# Editing a minibinder against a Trichosporonaceae nucleic acid-binding protein

Our target was a nucleic acid-binding protein from Trichosporonaceae.

Target sequence: MLGLARPTLNTAKATLGQRGYAKATLIGRLGAKPEVRQAGNGKSYVTYNLAVPKPPKRNEEGEVVRDEQGYTVRDTNWFTIFNFRPTAAQYMANLEPGTQLMVEASLETRTTPTEAGNVKDLLLREISHQVVSRKKN

Starting binder: SFYENLPEGAKMLDMPFLIDKKGREGFAVYIEYRDKDGNVIVARQVYDEDDNLIFRTKRRKDQ

Here is the predicted structure of the unmutated complex.
């Protein structure tokens, strides 16, 4: 009897069992030490900028562009990330510039009024991070 | 970290990522600082994926 132990597929897992979902996974390097700031309610939070590489540039012939030293250069997407956990300042205090992180972040929209009307942008709220290391941090 | 190789008072301008001819990953840090004579120096410091400084180049900003 082939395949008897195959699990039953539950389509509800794919759609019905979730509350709303908006999340990003980012792998990059810290541009500077994380900064501790005060919110308007007196609570502290941490913010930091993560450098994440863009795809390599290609010329009109589809070839990867190289610099004078022969490197392929990937320009950087800079992401500002906010960590609102009450303990964030403690566990992020020792992170140094250049530390490689894998960050899981929720994506939230933010609307800012301006003279030209409302501007919508994205806020990245850290869910978690891991220091990416093999033998040196 | 690359932080230990920075001149005192250096300001980081950008951190592009690099792939060498052998496909090995690394990154550059573009920095600005003042030398002992007060000149503004712009330098490019190149690191491998283990944060080892491979080499650097520099020039005076006013050139």
């Amino acid at each position: 009897m082939l395949g008897l132990a195959r699990p039953t597929l539950n389509t509800a897992k794919a759609t019905l069992g979730q509350r709303g979902y908006a999340k990003a996974t980012l792998i990059g390097r810290l541009g500077a030490k994380p900064e501790v700031r005060q919110a308007g309610n007196g609570k502290s939070y941490v913010t930091y900028n993560l450098a994440v590489p863009k795809p390599p540039k290609r010329n009109e012939e589809g070839e990867v562009v190289r610099d004078e030293q022969g490197y392929t250069v990937r320009d950087t997407n800079w992401f500002t990330i906010f960590n609102f956990r009450p303990t964030a300042a403690q566990y992020m205090a020792n992170l140094e510039p250049g530390t490689q992180l894998m960050v899981e972040a929720s994506l939230e929209t933010r609307t800012t009024p301006t003279e030209a009307g409302n501007v919508k942008d994205l806020l990245l709220r850290e869910i978690s991070h891991q220091v990416v290391s093999r033998k040196k941090n | 970290s690359f932080y230990e190789n920075l001149p005192e008072g250096a300001k980081m301008l950008d951190m592009p990522f690099l792939i060498d001819k052998k496909g090995r990953e690394g990154f550059a840090v573009y920095i600005e600082y003042r030398d002992k004579d007060g000149n503004v120096i712009v330098a490019r410091q190149v690191y491998d994926e283990d944060d080892n400084l491979i080499f650097r180049t520099k020039r005076r900003k006013d050139q």

All structures and effects on binding here were computed, and none was tested by experiment.

## D14E + D20G

Let's begin with D14E + D20G, which ranked far lower than the starting design. Originally, binder Asp14 hydrogen-bonded to target Trp78, and binder Asp20 rested against target Tyr71. The variant could not be placed reliably on the target. Glycine may have loosened the binder's second strand, but either edit could have been responsible.

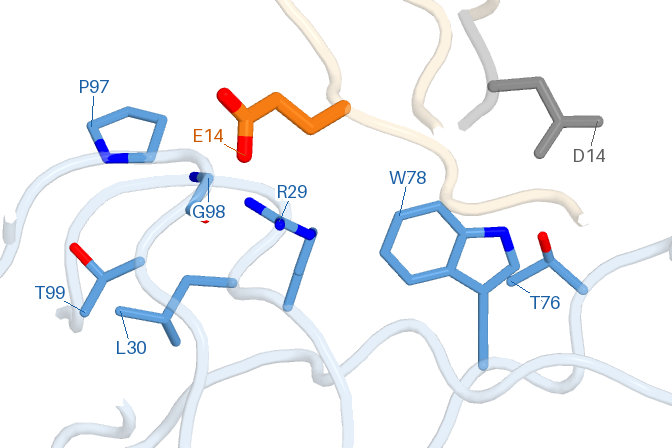
D14E overlaid on the earlier pose near target Thr76 and Trp78, with the old side chain gray, the new one orange and target residues blue. Each close-up shows one of several predicted models, with close polar atoms joined by dashes; the text counts only contacts that most of the models share.

## I19T

I19T ranked higher and became the current lead. Threonine kept the backbone hydrogen bond to target Thr72 but gave up isoleucine's packing there. Elsewhere, binder Met15 reached target Ala51, while binder Tyr3 left target Pro97. Both side chains are beta-branched and suit a strand, so perhaps this site preferred the smaller, more polar one.

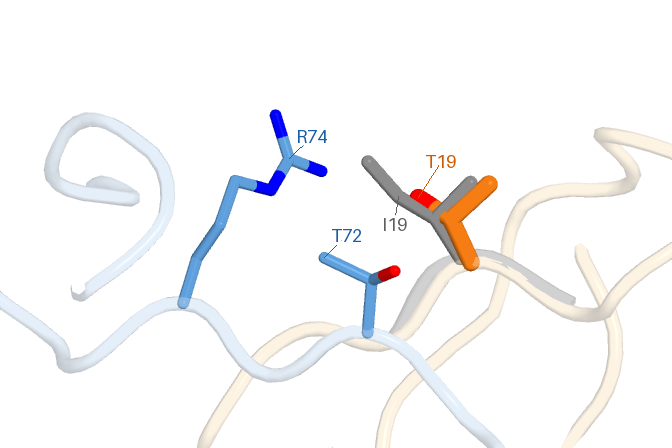
I19T beside target Thr72 and Arg74.

## I54V + F55S

With I54V + F55S, the ranking hardly moved, and the current lead stayed. Binder Ile54 had grazed target Tyr71, and binder Phe55 had lain against target Gln69 and Tyr71. Neither smaller replacement held a steady contact, which suggests that this packing contributed little.

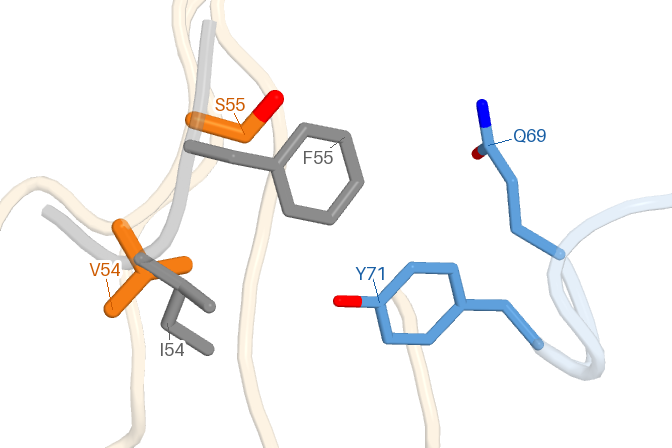
I54V + F55S near target Gln69 and Tyr71.

## F2W + V46Y

F2W + V46Y ranked far lower. Binder Trp2 still covered target Pro97 and Gly98, adding a hydrogen bond to the proline's backbone, and binder Tyr46 met target Tyr71 as valine had. But binder Arg44 lost its salt bridge to target Asp67 and its hydrogen bond to target Gln69. Added bulk may have disturbed those links, though we can't separate the edits.

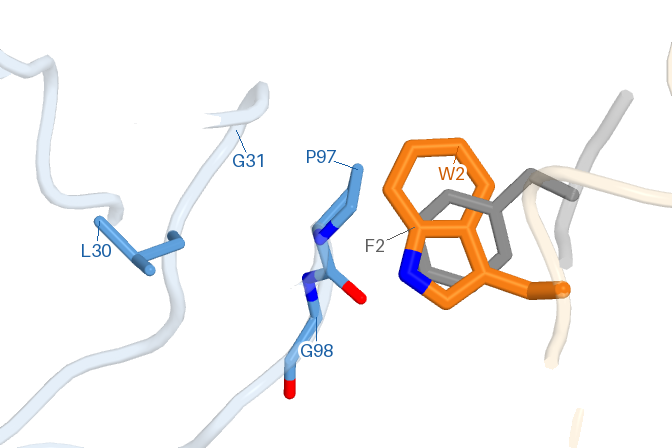
F2W beside target Pro97 and Gly98.

## F17W

On its own, F17W ranked lower. Binder Phe17 had nestled among target Arg29, Ala51, Pro53 and Arg74. Tryptophan preserved the backbone pairing with target Arg74 and reached target Gly28 and Gln100, but traded packing against Ala51 for a hydrogen bond to its backbone. The larger ring touched more, yet apparently fitted less well.

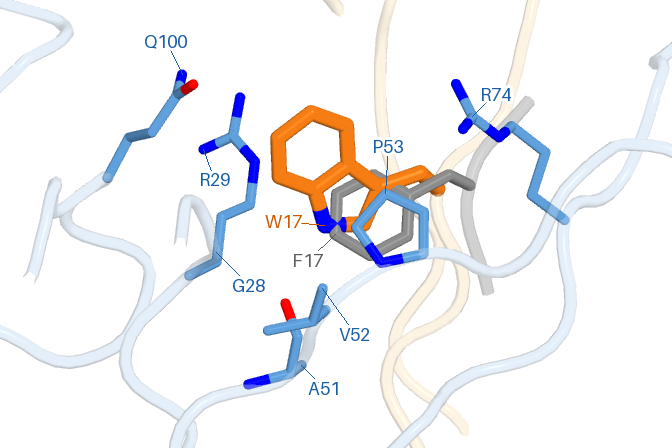
F17W among target Arg29, Ala51, Pro53 and Gln100.

## D14Q + L18G

The variant D14Q + L18G ranked far lower, and its position on the target was uncertain. It altered binder Asp14, the partner of target Trp78, and removed the side chain of binder Leu18, which had leaned on target Tyr71 and Val73. Lost hydrophobic contact and a floppier strand are plausible causes, although Gln14 may also have mattered.

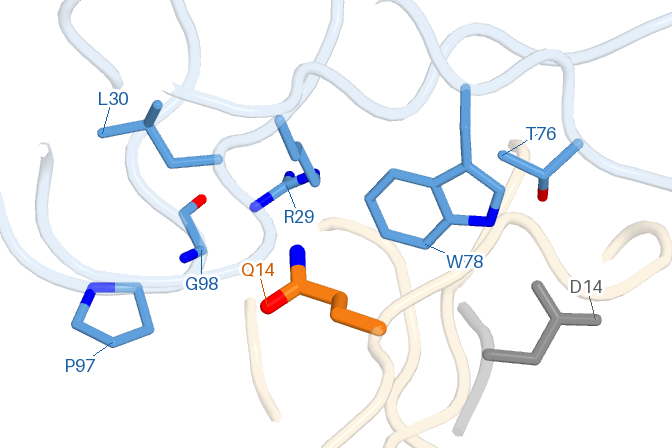
D14Q overlaid on the earlier pose near target Thr76 and Trp78.

## D51S + F55R

D51S + F55R ranked higher, and both edits joined I19T in the current lead. Binder Asp51, in a loop, had formed a salt bridge with target Arg29. Serine instead hydrogen-bonded to that arginine and to the backbone of target Gly98, and touched target Lys135. Binder Arg55 only brushed target Gln69 and Tyr71, where phenylalanine had packed. Serine's new contacts offer a tempting explanation, but neither edit was tried alone.

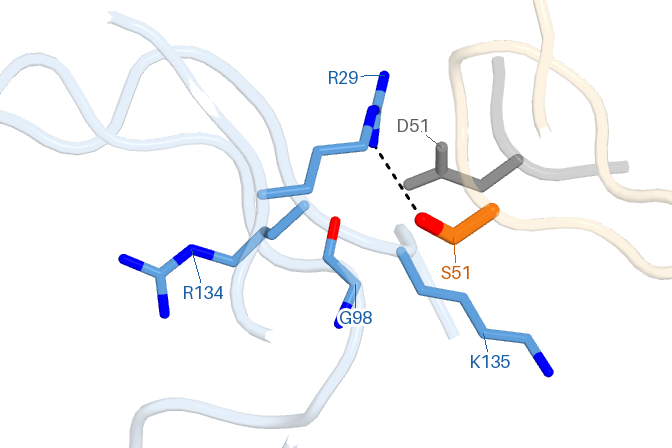
D51S with target Arg29, Gly98, Arg134 and Lys135.

## L18I + R55K

Against this new lead, L18I + R55K ranked lower. Where binder Leu18 had pressed against target Tyr71 and Val73, isoleucine merely skimmed Thr72 and Val73. Binder Lys55 found no lasting partner, and binder Ser51 lost its bond to target Gly98. Leucine's shape may have mattered as much as its hydrophobicity.

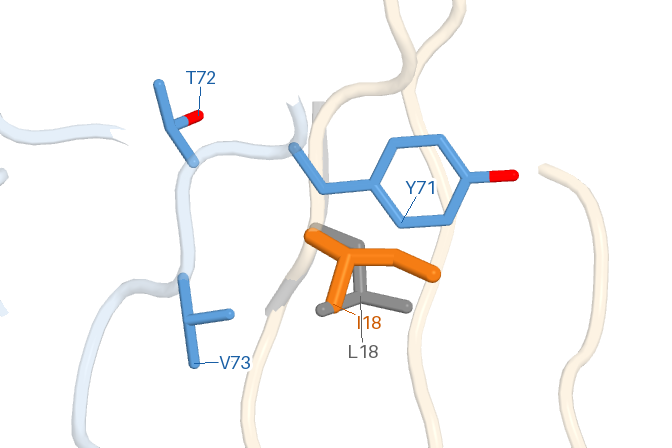
L18I beside target Tyr71, Thr72 and Val73.

## F2Y + L18Y

Two tyrosines, F2Y + L18Y, sent the ranking far lower. Binder Tyr2 retained contact with target Pro97 and Gly98 and hydrogen-bonded to the latter's backbone, while binder Ser51 lost its own bond there. Binder Tyr18 made only glancing contact with leucine's former partners. A new salt bridge from binder Glu25 to target Arg74 evidently did not compensate.

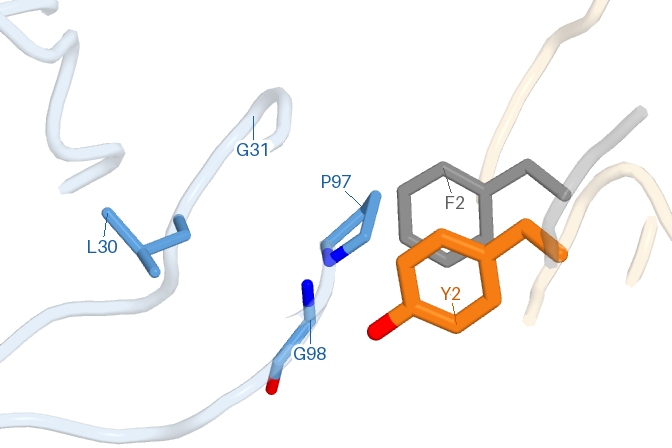
F2Y near target Pro97 and Gly98.

## F2H + F17Y

F2H + F17Y ranked lower. Binder His2 held on to target Pro97 but not Gly98. Binder Tyr17 kept phenylalanine's contacts and added hydrogen bonds to the backbone of target Arg29 and Ala51. Burying a hydroxyl can cost more than its bonds repay, though the histidine could equally explain the result.

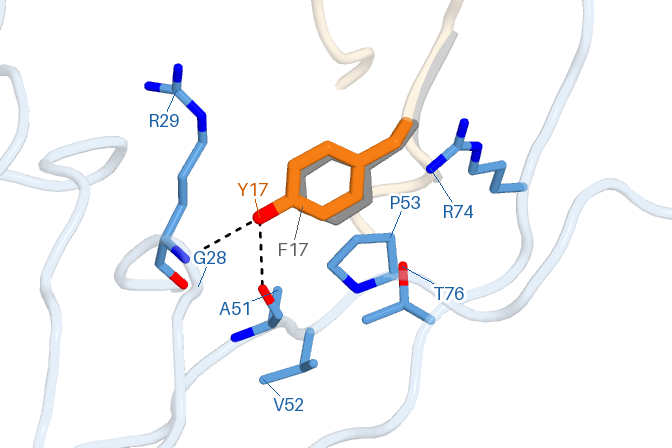
F17Y among target Arg29, Ala51, Pro53 and Arg74.

## F17W, with Ser51 and Arg55 in place

Applied to the current lead, F17W ranked far lower. Tryptophan again exchanged packing against target Ala51 for a hydrogen bond. This time, binder Phe2 also slipped off target Gly98, binder Lys21 left target Gly70, and binder Glu49 lost its backbone bond to target Arg29. Accommodating the bigger ring seems to have unsettled other parts of the interface.

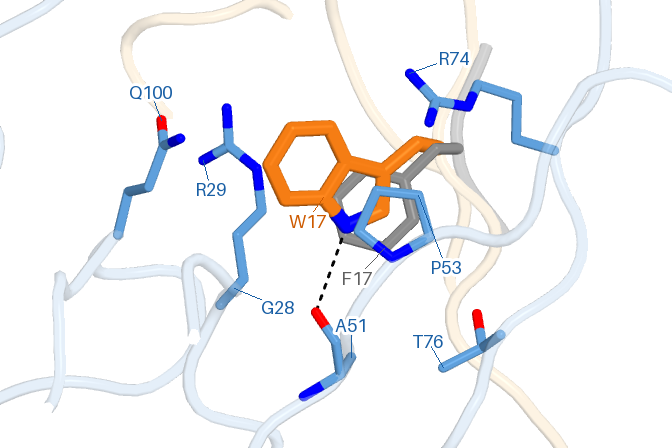
F17W with target Gly28, Arg29, Ala51 and Gln100.

## P16R + T19V

Next came P16R + T19V, which ranked lower. Binder Pro16 had scarcely met the target, whereas arginine lay against target Val73 and formed a salt bridge with target Asp75. Binder Val19 kept the backbone bond to target Thr72. However, binder Ser51 lost target Gly98 and Lys135. That loss, or the removal of threonine's hydroxyl or proline's rigidity, might have outweighed the gains.

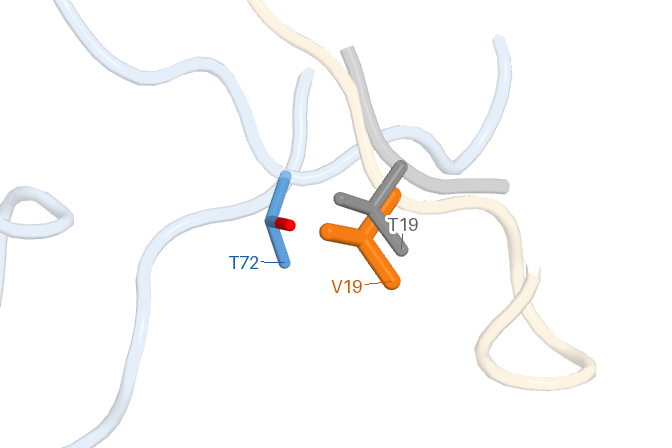
T19V beside target Thr72.

## F2D

The single edit F2D ranked lower. Binder Phe2 had covered target Pro97 and Gly98, but aspartate made no stable contact, although neighboring binder Tyr3 picked up target Pro97 and Gly31. A short, charged side chain was probably a poor substitute for a ring against proline.

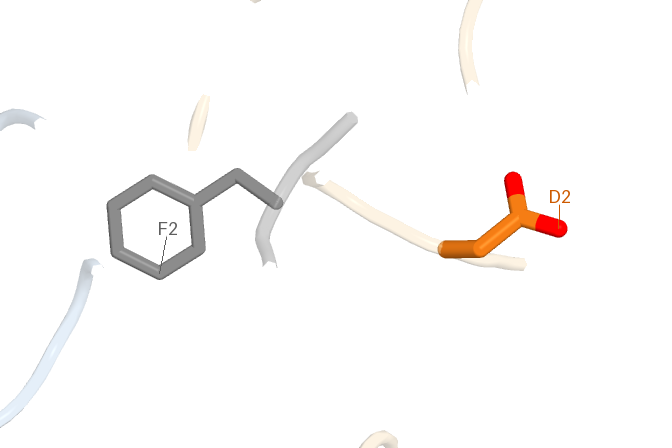
F2D with the old binder overlaid on the new pose, and no target residue near enough to draw.

## F27L + R55N

F27L + R55N ranked far lower and yielded no dependable model of the complex. Binder Phe27 had sat against target Arg29, while binder Arg55 had only light contacts. Aromatic rings pair well with arginine, so I suspect the lost ring, but this variant could not establish that.

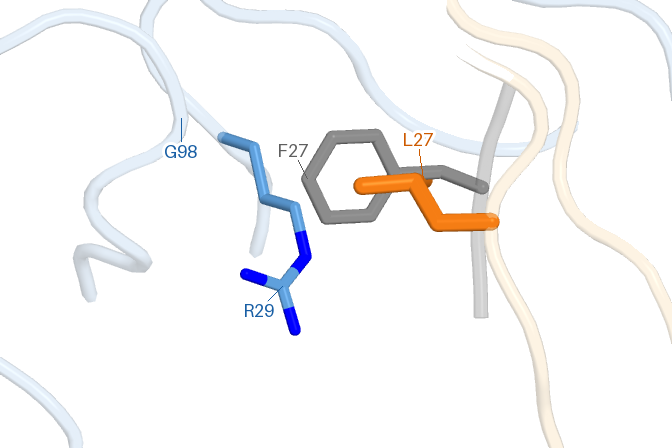
F27L near target Arg29 and Gly98.

## F2Y

Tried alone, F2Y ranked lower. Binder Tyr2 stayed on target Pro97 but swapped packing against target Gly98 for a hydrogen bond to its backbone, apparently an unfavorable trade. Recall that F2Y + L18Y fell further from the same lead, which suggests that L18Y added a cost there.

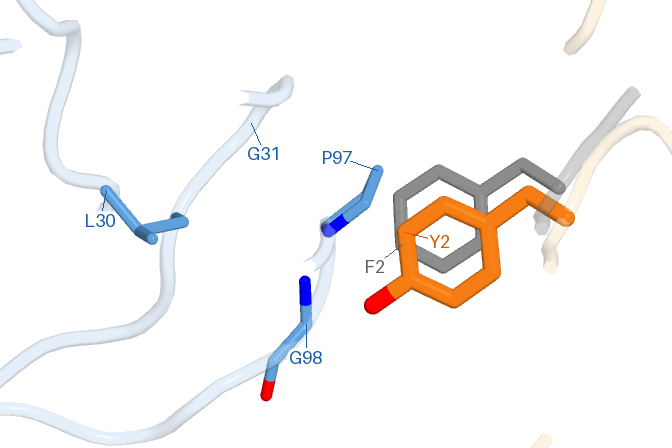
F2Y with target Leu30, Gly31, Pro97 and Gly98.

## L18Y + T19W

With L18Y + T19W, the design ranked far lower. Binder Tyr18 kept leucine's partners, target Tyr71 and Val73. Binder Trp19 maintained the backbone bond to target Thr72 and reached target Arg74, while binder Ser51 lost touch with target Lys135. These contacts don't explain so large a drop.

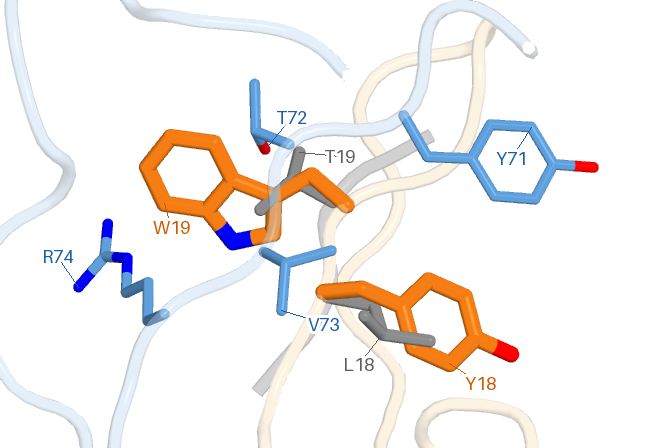
L18Y + T19W along target Tyr71, Thr72, Val73 and Arg74.

## I19T + D51S + F55R

So where did we end up? The best design carried I19T + D51S + F55R. It ranked far higher than the start, and its interface was predicted with confidence.

Final binder: SFYENLPEGAKMLDMPFLTDKKGREGFAVYIEYRDKDGNVIVARQVYDEDSNLIRRTKRRKDQ

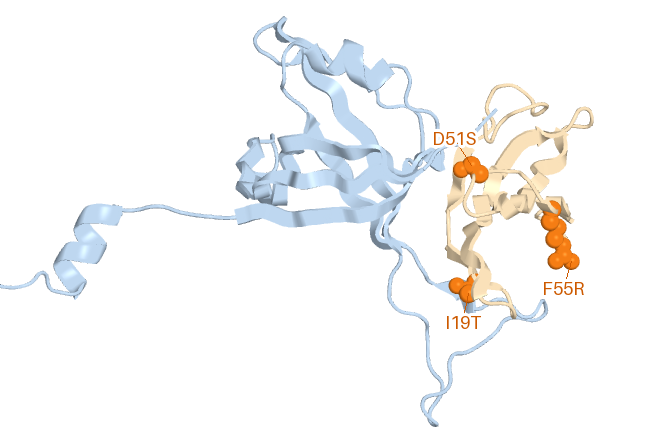
The whole final complex, with the target pale blue, the binder pale orange and the side chains from I19T + D51S + F55R as orange spheres.

## What this target wants from a binder

The predictions favored a binder strand that paired with the backbone of target Thr72 and Arg74. Along it, they preferred phenylalanine at 17 against target Arg29, Ala51 and Pro53, leucine at 18 against target Tyr71 and Val73, and a small, polar threonine at 19.

Around that strand, they favored binder Phe2 on target Pro97 and Gly98. The best model also kept binder Met12 and Met15 on target Trp78, and binder Arg44 paired with target Asp67, though these three were never varied. Target Arg29 met both the ring of binder Phe27 and the small, hydrogen-bonding Ser51, which was favored together with Arg55.

What should you avoid? The predictions went against tryptophan at binder position 17 and tyrosine or aspartate at 2. Paired edits warned, less directly, against replacing binder Asp14, Leu18 or Phe27, or putting glycine in the pairing strand. And extra hydrogen bonds or salt bridges often came with a lower ranking, so check what each new contact displaces.